The starting design was a helical minibinder of 66 residues, and it had no well-defined place to sit on its target, a thioredoxin from Sphaerotilaceae. All structures and effects on binding described here came from computational prediction, and none was measured.

Target sequence: MKAVLEARNDSHAREVLALEDDRPTLVDFAATWCGPCQGLAPVLESFAQSRGDSLRVLKIDIDACPDLTREVGIRSVPTLLLVRNGEVLASRLGAASSGELGRFVDGVLA

Starting binder: GPDDPEYYQSPEFIEEYNRLLERKGERFRELLRSGKPLTPEQRREFEELAGEVYDEVARRIERRKQ

A model of the two together, with the target as the first chain:
Amino acid sequence: MKAVLEARNDSHAREVLALEDDRPTLVDFAATWCGPCQGLAPVLESFAQSRGDSLRVLKIDIDACPDLTREVGIRSVPTLLLVRNGEVLASRLGAASSGELGRFVDGVLA
Amino acid sequence: GPDDPEYYQSPEFIEEYNRLLERKGERFRELLRSGKPLTPEQRREFEELAGEVYDEVARRIERRKQ
Repeated sequence: MKAVLEARNDSHAREVLALEDDRPTLVDFAATWCGPCQGLAPVLESFAQSRGDSLRVLKIDIDACPDLTREVGIRSVPTLLLVRNGEVLASRLGAASSGELGRFVDGVLA
Repeated sequence: GPDDPEYYQSPEFIEEYNRLLERKGERFRELLRSGKPLTPEQRREFEELAGEVYDEVARRIERRKQ
């Protein structure tokens, strides 16, 4: 069972990012043609499973969600955002190890 | 340079971006609460904020080369 939710399109991604349930969402803007994105995927899945209900993890394919990608201003993939209650709390570029993901998330939410 | 889309994929840019934002944590404001597409005004505001971050990172990189 996969813990990482994949956005179907712009509308679906917007619905998830607009949730105001205090559960933060770690967002991965990615592309199928992006080698580092492919390397990040299994790391992100494992991280999502380890965090369980404390963290929602959403993968956004920039080609499937072009309007949101442009509106957010994504210029590099992969790009990670941390979102909570409709607010972007932080961003990070490039692939990450599980330790780097933990520091990113915990450094912001603490 | 910064006019080249590949510039933003470079390891140098990525490292500097992450160094800058790791400390600030809250760079982007959010306009996604409605679950609807951004209005033209909201889109422009968000794009300007995103652009300001990229421009600052680029300025830091270019200053180091002087």

Each candidate was made from the best design so far, called the template, and compared with it. Mutations always refer to the binder.

The model said that G25M, in the binder's second helix, weakened the interface. Methionine put a long, nonpolar side chain where there had been none, but neither design docked convincingly, so no contact could explain the difference.

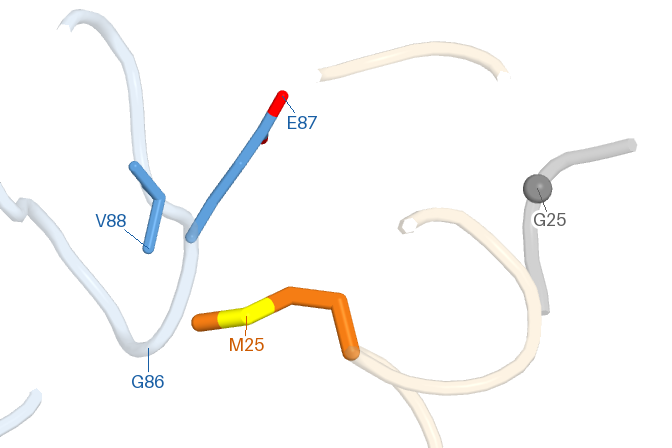
G25M near target Gly86, Glu87 and Val88, with the old binder overlaid on the new pose and, as in every close-up, the old side chain gray, the new orange and target residues blue. Throughout, dashed lines are the polar contacts of just the one model drawn; the description keeps to bonds found in a majority of the models.

With G25L+Y54L, the binder was predicted to hold the target more loosely. This candidate placed leucines in the second and fourth helices, the latter at the cost of an aromatic ring. Its position on the target remained unresolved, and the starting design stayed the template.

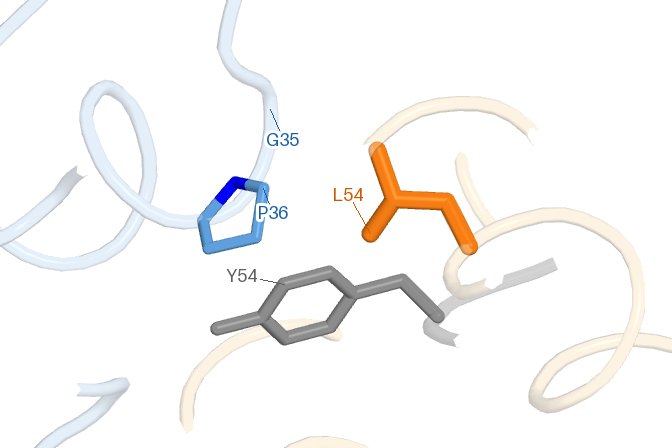
Y54L near target Gly35 and Pro36, with the old binder overlaid on the new pose.

All told, L21E+E48A was expected to bind more strongly, and it became the template. The binder now had a defined pose, although neither Glu21 in the second helix nor Ala48 in a loop kept steady contact with the target. Moving an acidic group from one position to the other may have favored this arrangement indirectly, but the contacts did not show how, or which mutation mattered.

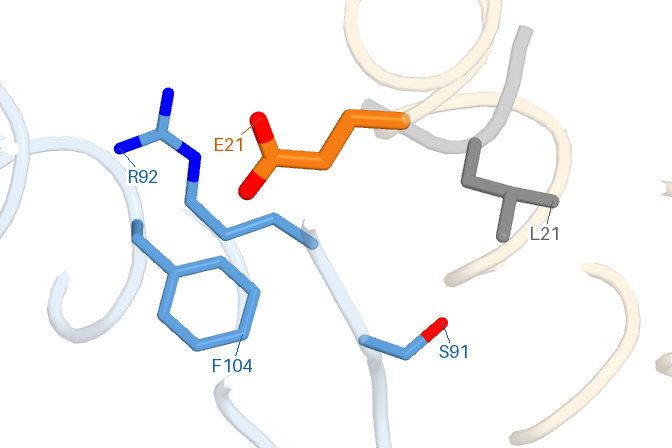
L21E beside target Ser91, Arg92 and Phe104.

For K24Q+E47R, the computed verdict was much weaker binding. Binder Lys24 had only grazed target Ser91, while Glu47, in the third helix, had brushed target Arg70 and Glu71. After one charge was removed and the other reversed, the pose became uncertain, a larger effect than such light contacts would suggest.

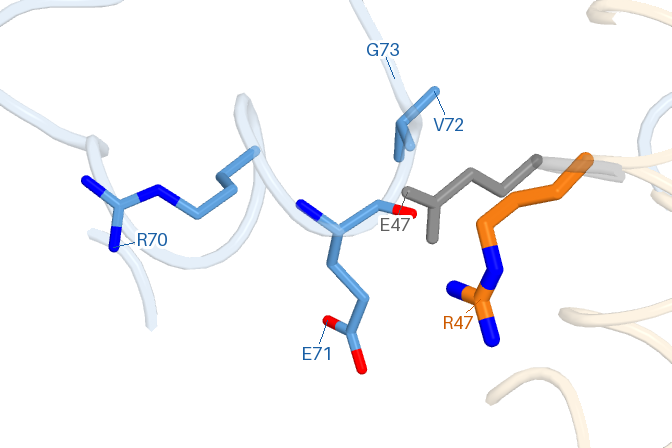
E47R overlaid on the earlier pose, near target Arg70, Glu71, Val72 and Gly73.

The model said that K24M alone greatly weakened the interface. Methionine kept roughly the reach of lysine without its charge, and the binder again lost its footing. The faint contact with target Ser91 explained little, so the charge may have mattered in some less direct way.

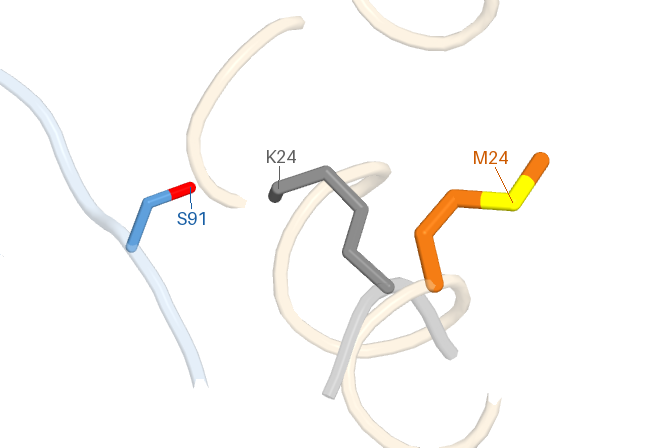
K24M overlaid on the earlier pose, near target Ser91.

Y8D was predicted to loosen binding. From the first helix, binder Tyr8 had packed against target Arg75 and hydrogen bonded to it, while its backbone bonded to target Ser76. Aspartate might seem a natural partner for arginine, but it is short and has no ring to lay against that side chain, and no reliable pose remained.

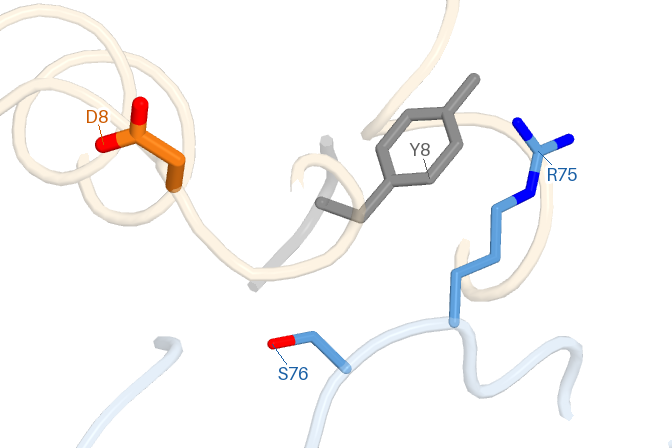
Y8D overlaid on the earlier pose, near target Arg75 and Ser76.

Taken together, Y17Q+F28W gave far weaker predicted binding. Both positions lay in the second helix, where Tyr17 had hydrogen bonded to target Ser91 and covered the strand from Ser91 to Leu93, and Phe28 had rested on target Val88. One ring was removed and the other enlarged, and either change could have caused the loss of a defined pose.

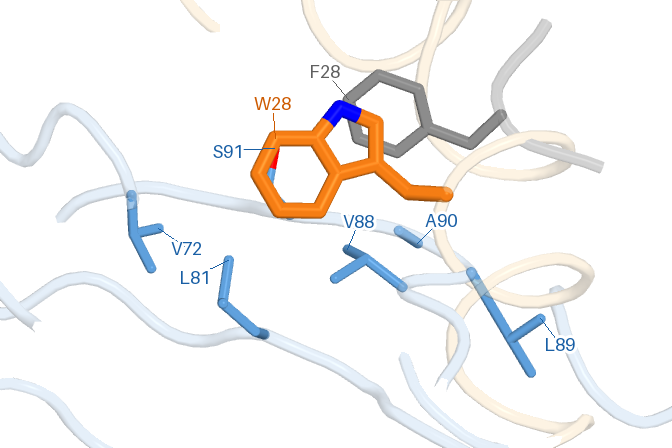
F28W overlaid on the earlier pose, near target Val72, Leu81 and Val88 through Ser91.

The binding prediction for L32V+Y54M fell well below the template's. Binder Leu32 had packed against target Glu87, and Tyr54 against target Arg75. Valine is shorter and less suited to a helix, and methionine lacks a flat aromatic face. The candidate did not dock reliably, and the two effects could not be separated.

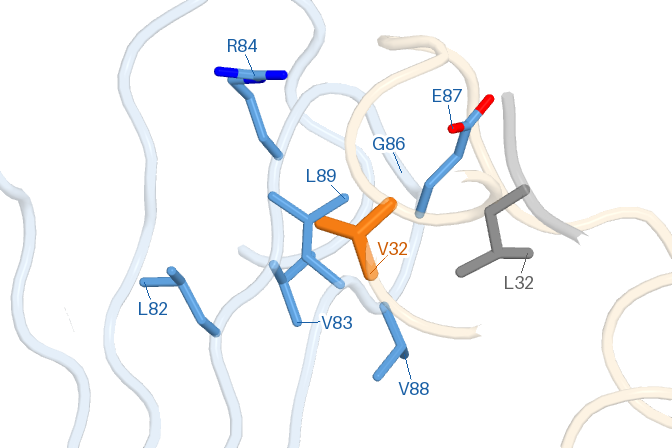
L32V overlaid on the earlier pose, near target Arg84, Glu87, Val88 and Leu89.

According to the model, Y8W weakened the interface. Tryptophan kept an aromatic surface to offer target Arg75, yet the pose became uncertain, as it had with aspartate. The site by target Arg75 and Ser76 seemed to favor the particular size of tyrosine and the placement of its hydroxyl.

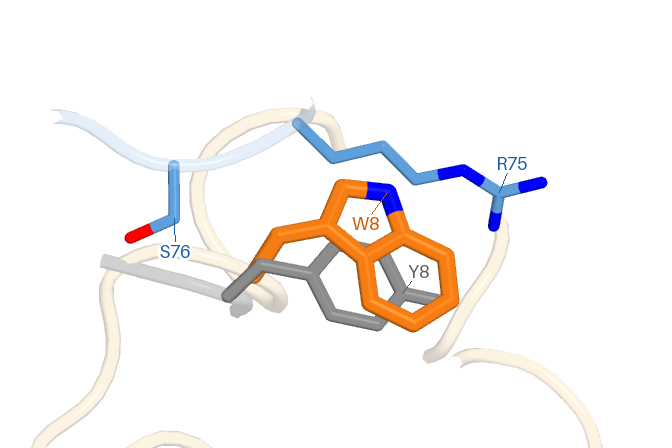
Y8W beside target Arg75 and Ser76.

With K24M+R33N, the binder was expected to bind much more loosely. The mutations removed two positive charges from the second helix, where Lys24 and Arg33 had lightly touched target Ser91 and Glu87, respectively. K24M had already unsettled the pose by itself, so this showed only that R33N did not rescue it.

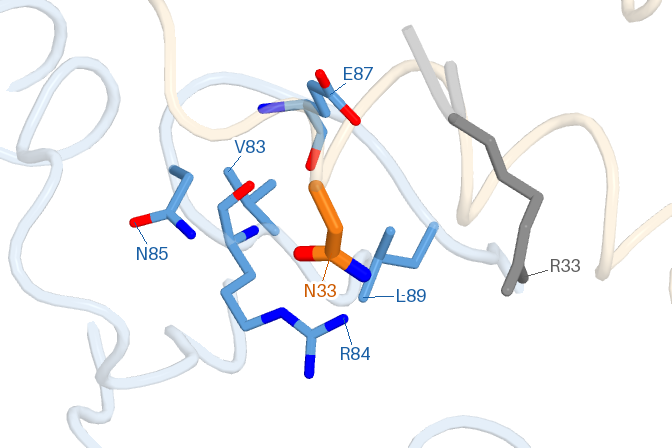
R33N overlaid on the earlier pose, near target Arg84, Asn85 and Glu87.

Overall, Y17W was computed to bind far more weakly. Binder Tyr17 had combined packing along target Ser91, Arg92 and Leu93 with a hydrogen bond to Ser91, and with tryptophan no clear pose survived. Presumably the larger ring could not reproduce that fit, and here no second mutation clouded the result.

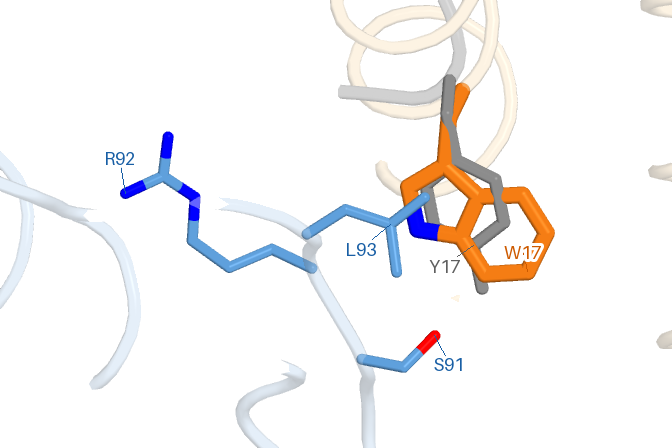
Y17W overlaid on the earlier pose, near target Ser91, Arg92 and Leu93.

For R29M+Y54H, the prediction was weaker binding than the template's. Binder Arg29 had made no lasting contact, and methionine there merely brushed target Gly86. His54 still packed on target Arg75, as tyrosine had. The candidate thus kept a defined pose, and these contacts did not account for the decline.

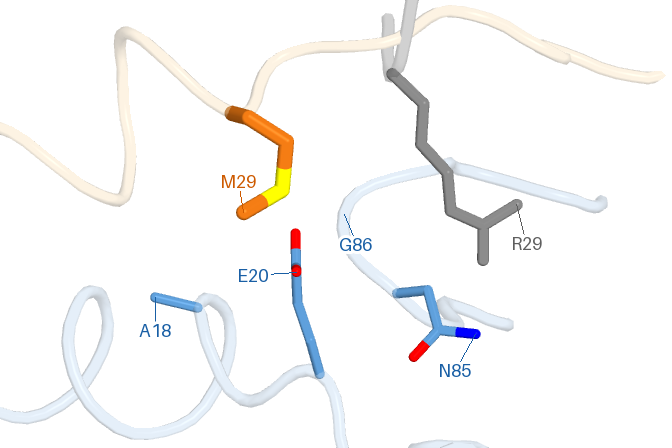
R29M near target Ala18, Glu20, Asn85 and Gly86, with the old binder overlaid on the new pose.

The model said that Y54F severely weakened the interface. Only a hydroxyl was removed, and the ring that had packed on target Arg75 remained, yet the binder no longer settled in one place. Tyr54 had shown no hydrogen bond to the target in this template, so the contacts left the result unexplained.

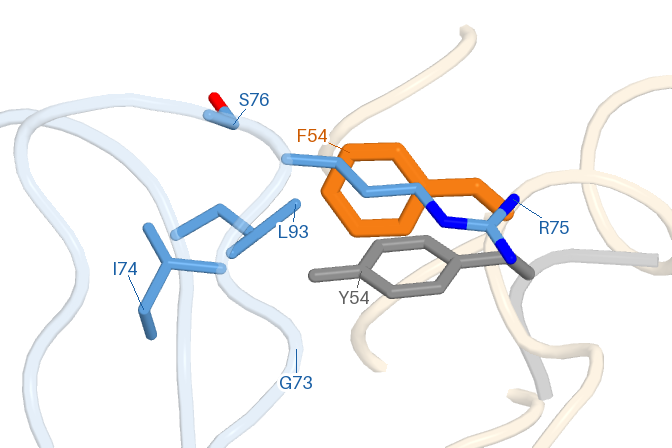
Y54F overlaid on the earlier pose, near target Gly73 through Ser76 and Leu93.

E47F was predicted to tighten binding, and it became the template. Binder Glu47 had only skimmed target Arg70 and Glu71, whereas Phe47 packed on target Leu89, plausibly a better match because both side chains are hydrophobic.

The pose shifted as well. Binder Glu21 gained hydrogen bonds to the side chain and backbone of target Ser91, and Arg29 came to rest on target Gly107. In exchange, binder Asn18 left target Arg92, Phe28 left target Val88, and Arg43 lost its salt bridge to target Glu71.

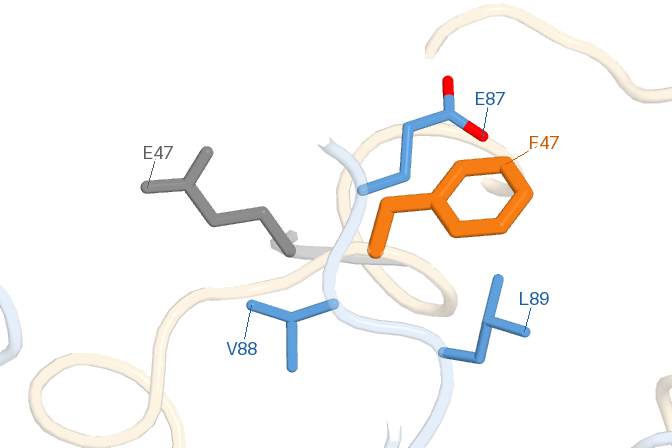
E47F near target Glu87, Val88 and Leu89, with the old binder overlaid on the new pose.

All told, E21I+Y54F was expected to bind more weakly than this new template. Binder Ile21 could pack on target Ser91 but could not make glutamate's hydrogen bonds. Phe54 kept its packing on target Ile74, Arg75 and Leu93, while giving up tyrosine's hydrogen bonds to Thr79 and the backbone of Arg75 and Ser76. Binder Arg29 also lost contact with target Gly107. Polar contacts had gone at both mutated positions, so this candidate alone could not tell their costs apart.

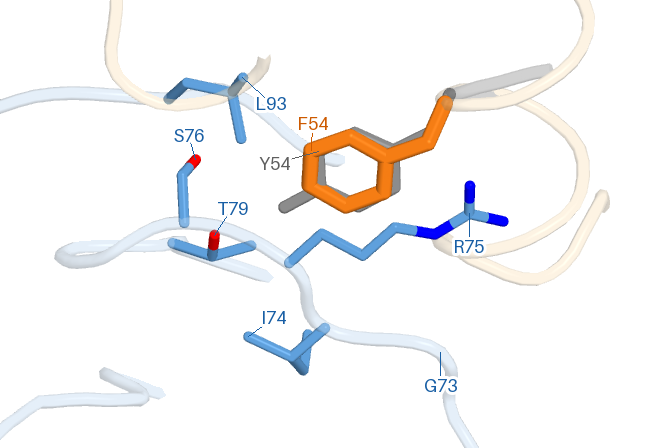
Y54F beside target Gly73 through Ser76, Thr79 and Leu93.

For G25M on the current template, the computed verdict was much weaker binding. Gly25 had no steady contact with the target, yet methionine there left the binder without a dependable pose. Since every larger residue tried here had fared worse, glycine may have been needed for the binder's own shape.

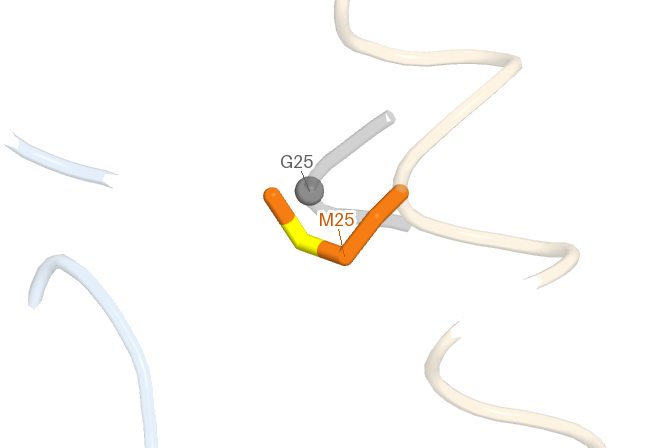
G25M overlaid on the earlier pose, with no target residue close enough to be drawn.

The model said that I14Y+Y17R greatly weakened the interface. Binder Ile14 and Tyr17, about a helical turn apart, had both packed on target Leu93, and Tyr17 had also bonded to Ser91. A bulkier ring and a flexible cation probably suited that leucine poorly, and the pose became uncertain, though neither mutation could be blamed alone.

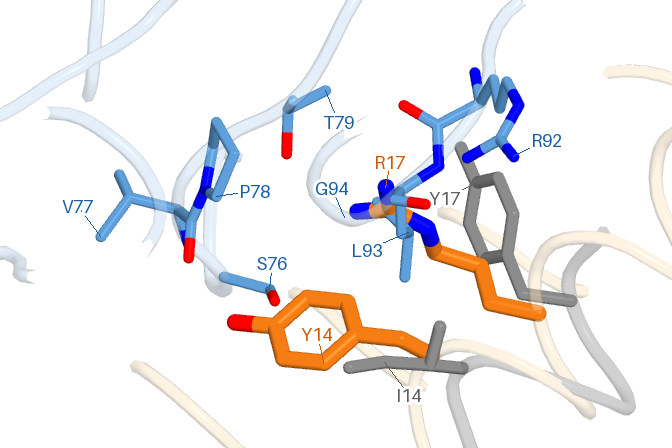
I14Y+Y17R overlaid on the earlier pose, near target Ser76 through Thr79 and Arg92 through Gly94.

Y54F alone, now on the template carrying Phe47, was predicted to bind much more tightly and was kept. The ring still packed on target Ile74, Arg75 and Leu93, although it lost contact with Gly73 and Ser76 and all of tyrosine's hydrogen bonds. Elsewhere, binder Asn18 returned to target Arg92, and Ala50 gained a backbone hydrogen bond with target Val72. Removing the hydroxyl perhaps let the fourth helix seat better in the shifted pose.

The same mutation had been very unfavorable before E47F, so its value depended on context. This candidate also differed from E21I+Y54F only at position 21, which pointed to the loss of Glu21 as that pair's problem.

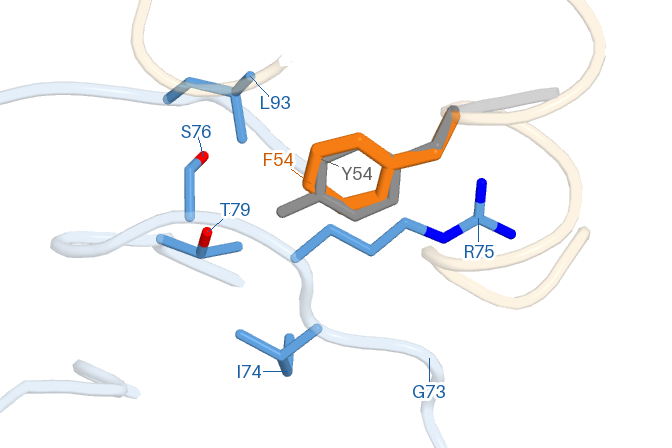
Y54F beside target Ile74, Arg75, Thr79 and Leu93, along with Gly73 and Ser76.

This last template, carrying L21E+E47F+E48A+Y54F, was the best design overall. Its predicted binding was far better than the start's, and its interface was modelled with confidence.

Final binder: GPDDPEYYQSPEFIEEYNRLEERKGERFRELLRSGKPLTPEQRREFFALAGEVFDEVARRIERRKQ

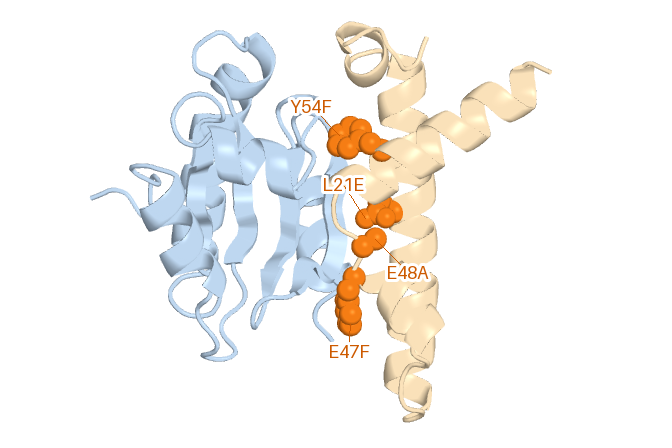
The whole final complex, with the target pale blue, the binder pale orange and the side chains that differ from the start as orange spheres.

In sum, the predictions favored a binder that covered both the target's loop from Gly73 to Val77 and its strand from Glu87 to Leu93. At the loop, target Arg75 was met by two aromatic rings, binder Tyr8 and Phe54, and by a salt bridge from Asp55. Binder Gln9 reached target Ser76 and Val77, while the backbone of Ala50 and Gly51 bonded to target Val72 nearby.

Along the strand, the favored chemistry changed from residue to residue. Target Leu93 was covered by the nonpolar surfaces of binder Phe13, Ile14, Tyr17 and Phe54, and target Arg92 by Tyr17 and Asn18. Target Ser91 called for hydrogen bonding partners, supplied by Tyr17 and Glu21. Target Leu89 suited the hydrophobic ring of Phe47, and target Glu87 paired with the positive charge of Arg43. Beyond the strand, binder Arg29 bonded to the backbone of target Gly107.

The predictions argued against replacing binder Tyr8 or Tyr17, even with tryptophan, and against making position 21 hydrophobic. They also disfavored removing the charge of Lys24 or adding bulk at Gly25, although these residues had little or no contact with the target. At position 54 they favored phenylalanine over tyrosine, but only once Phe47 was present and with Glu21 retained.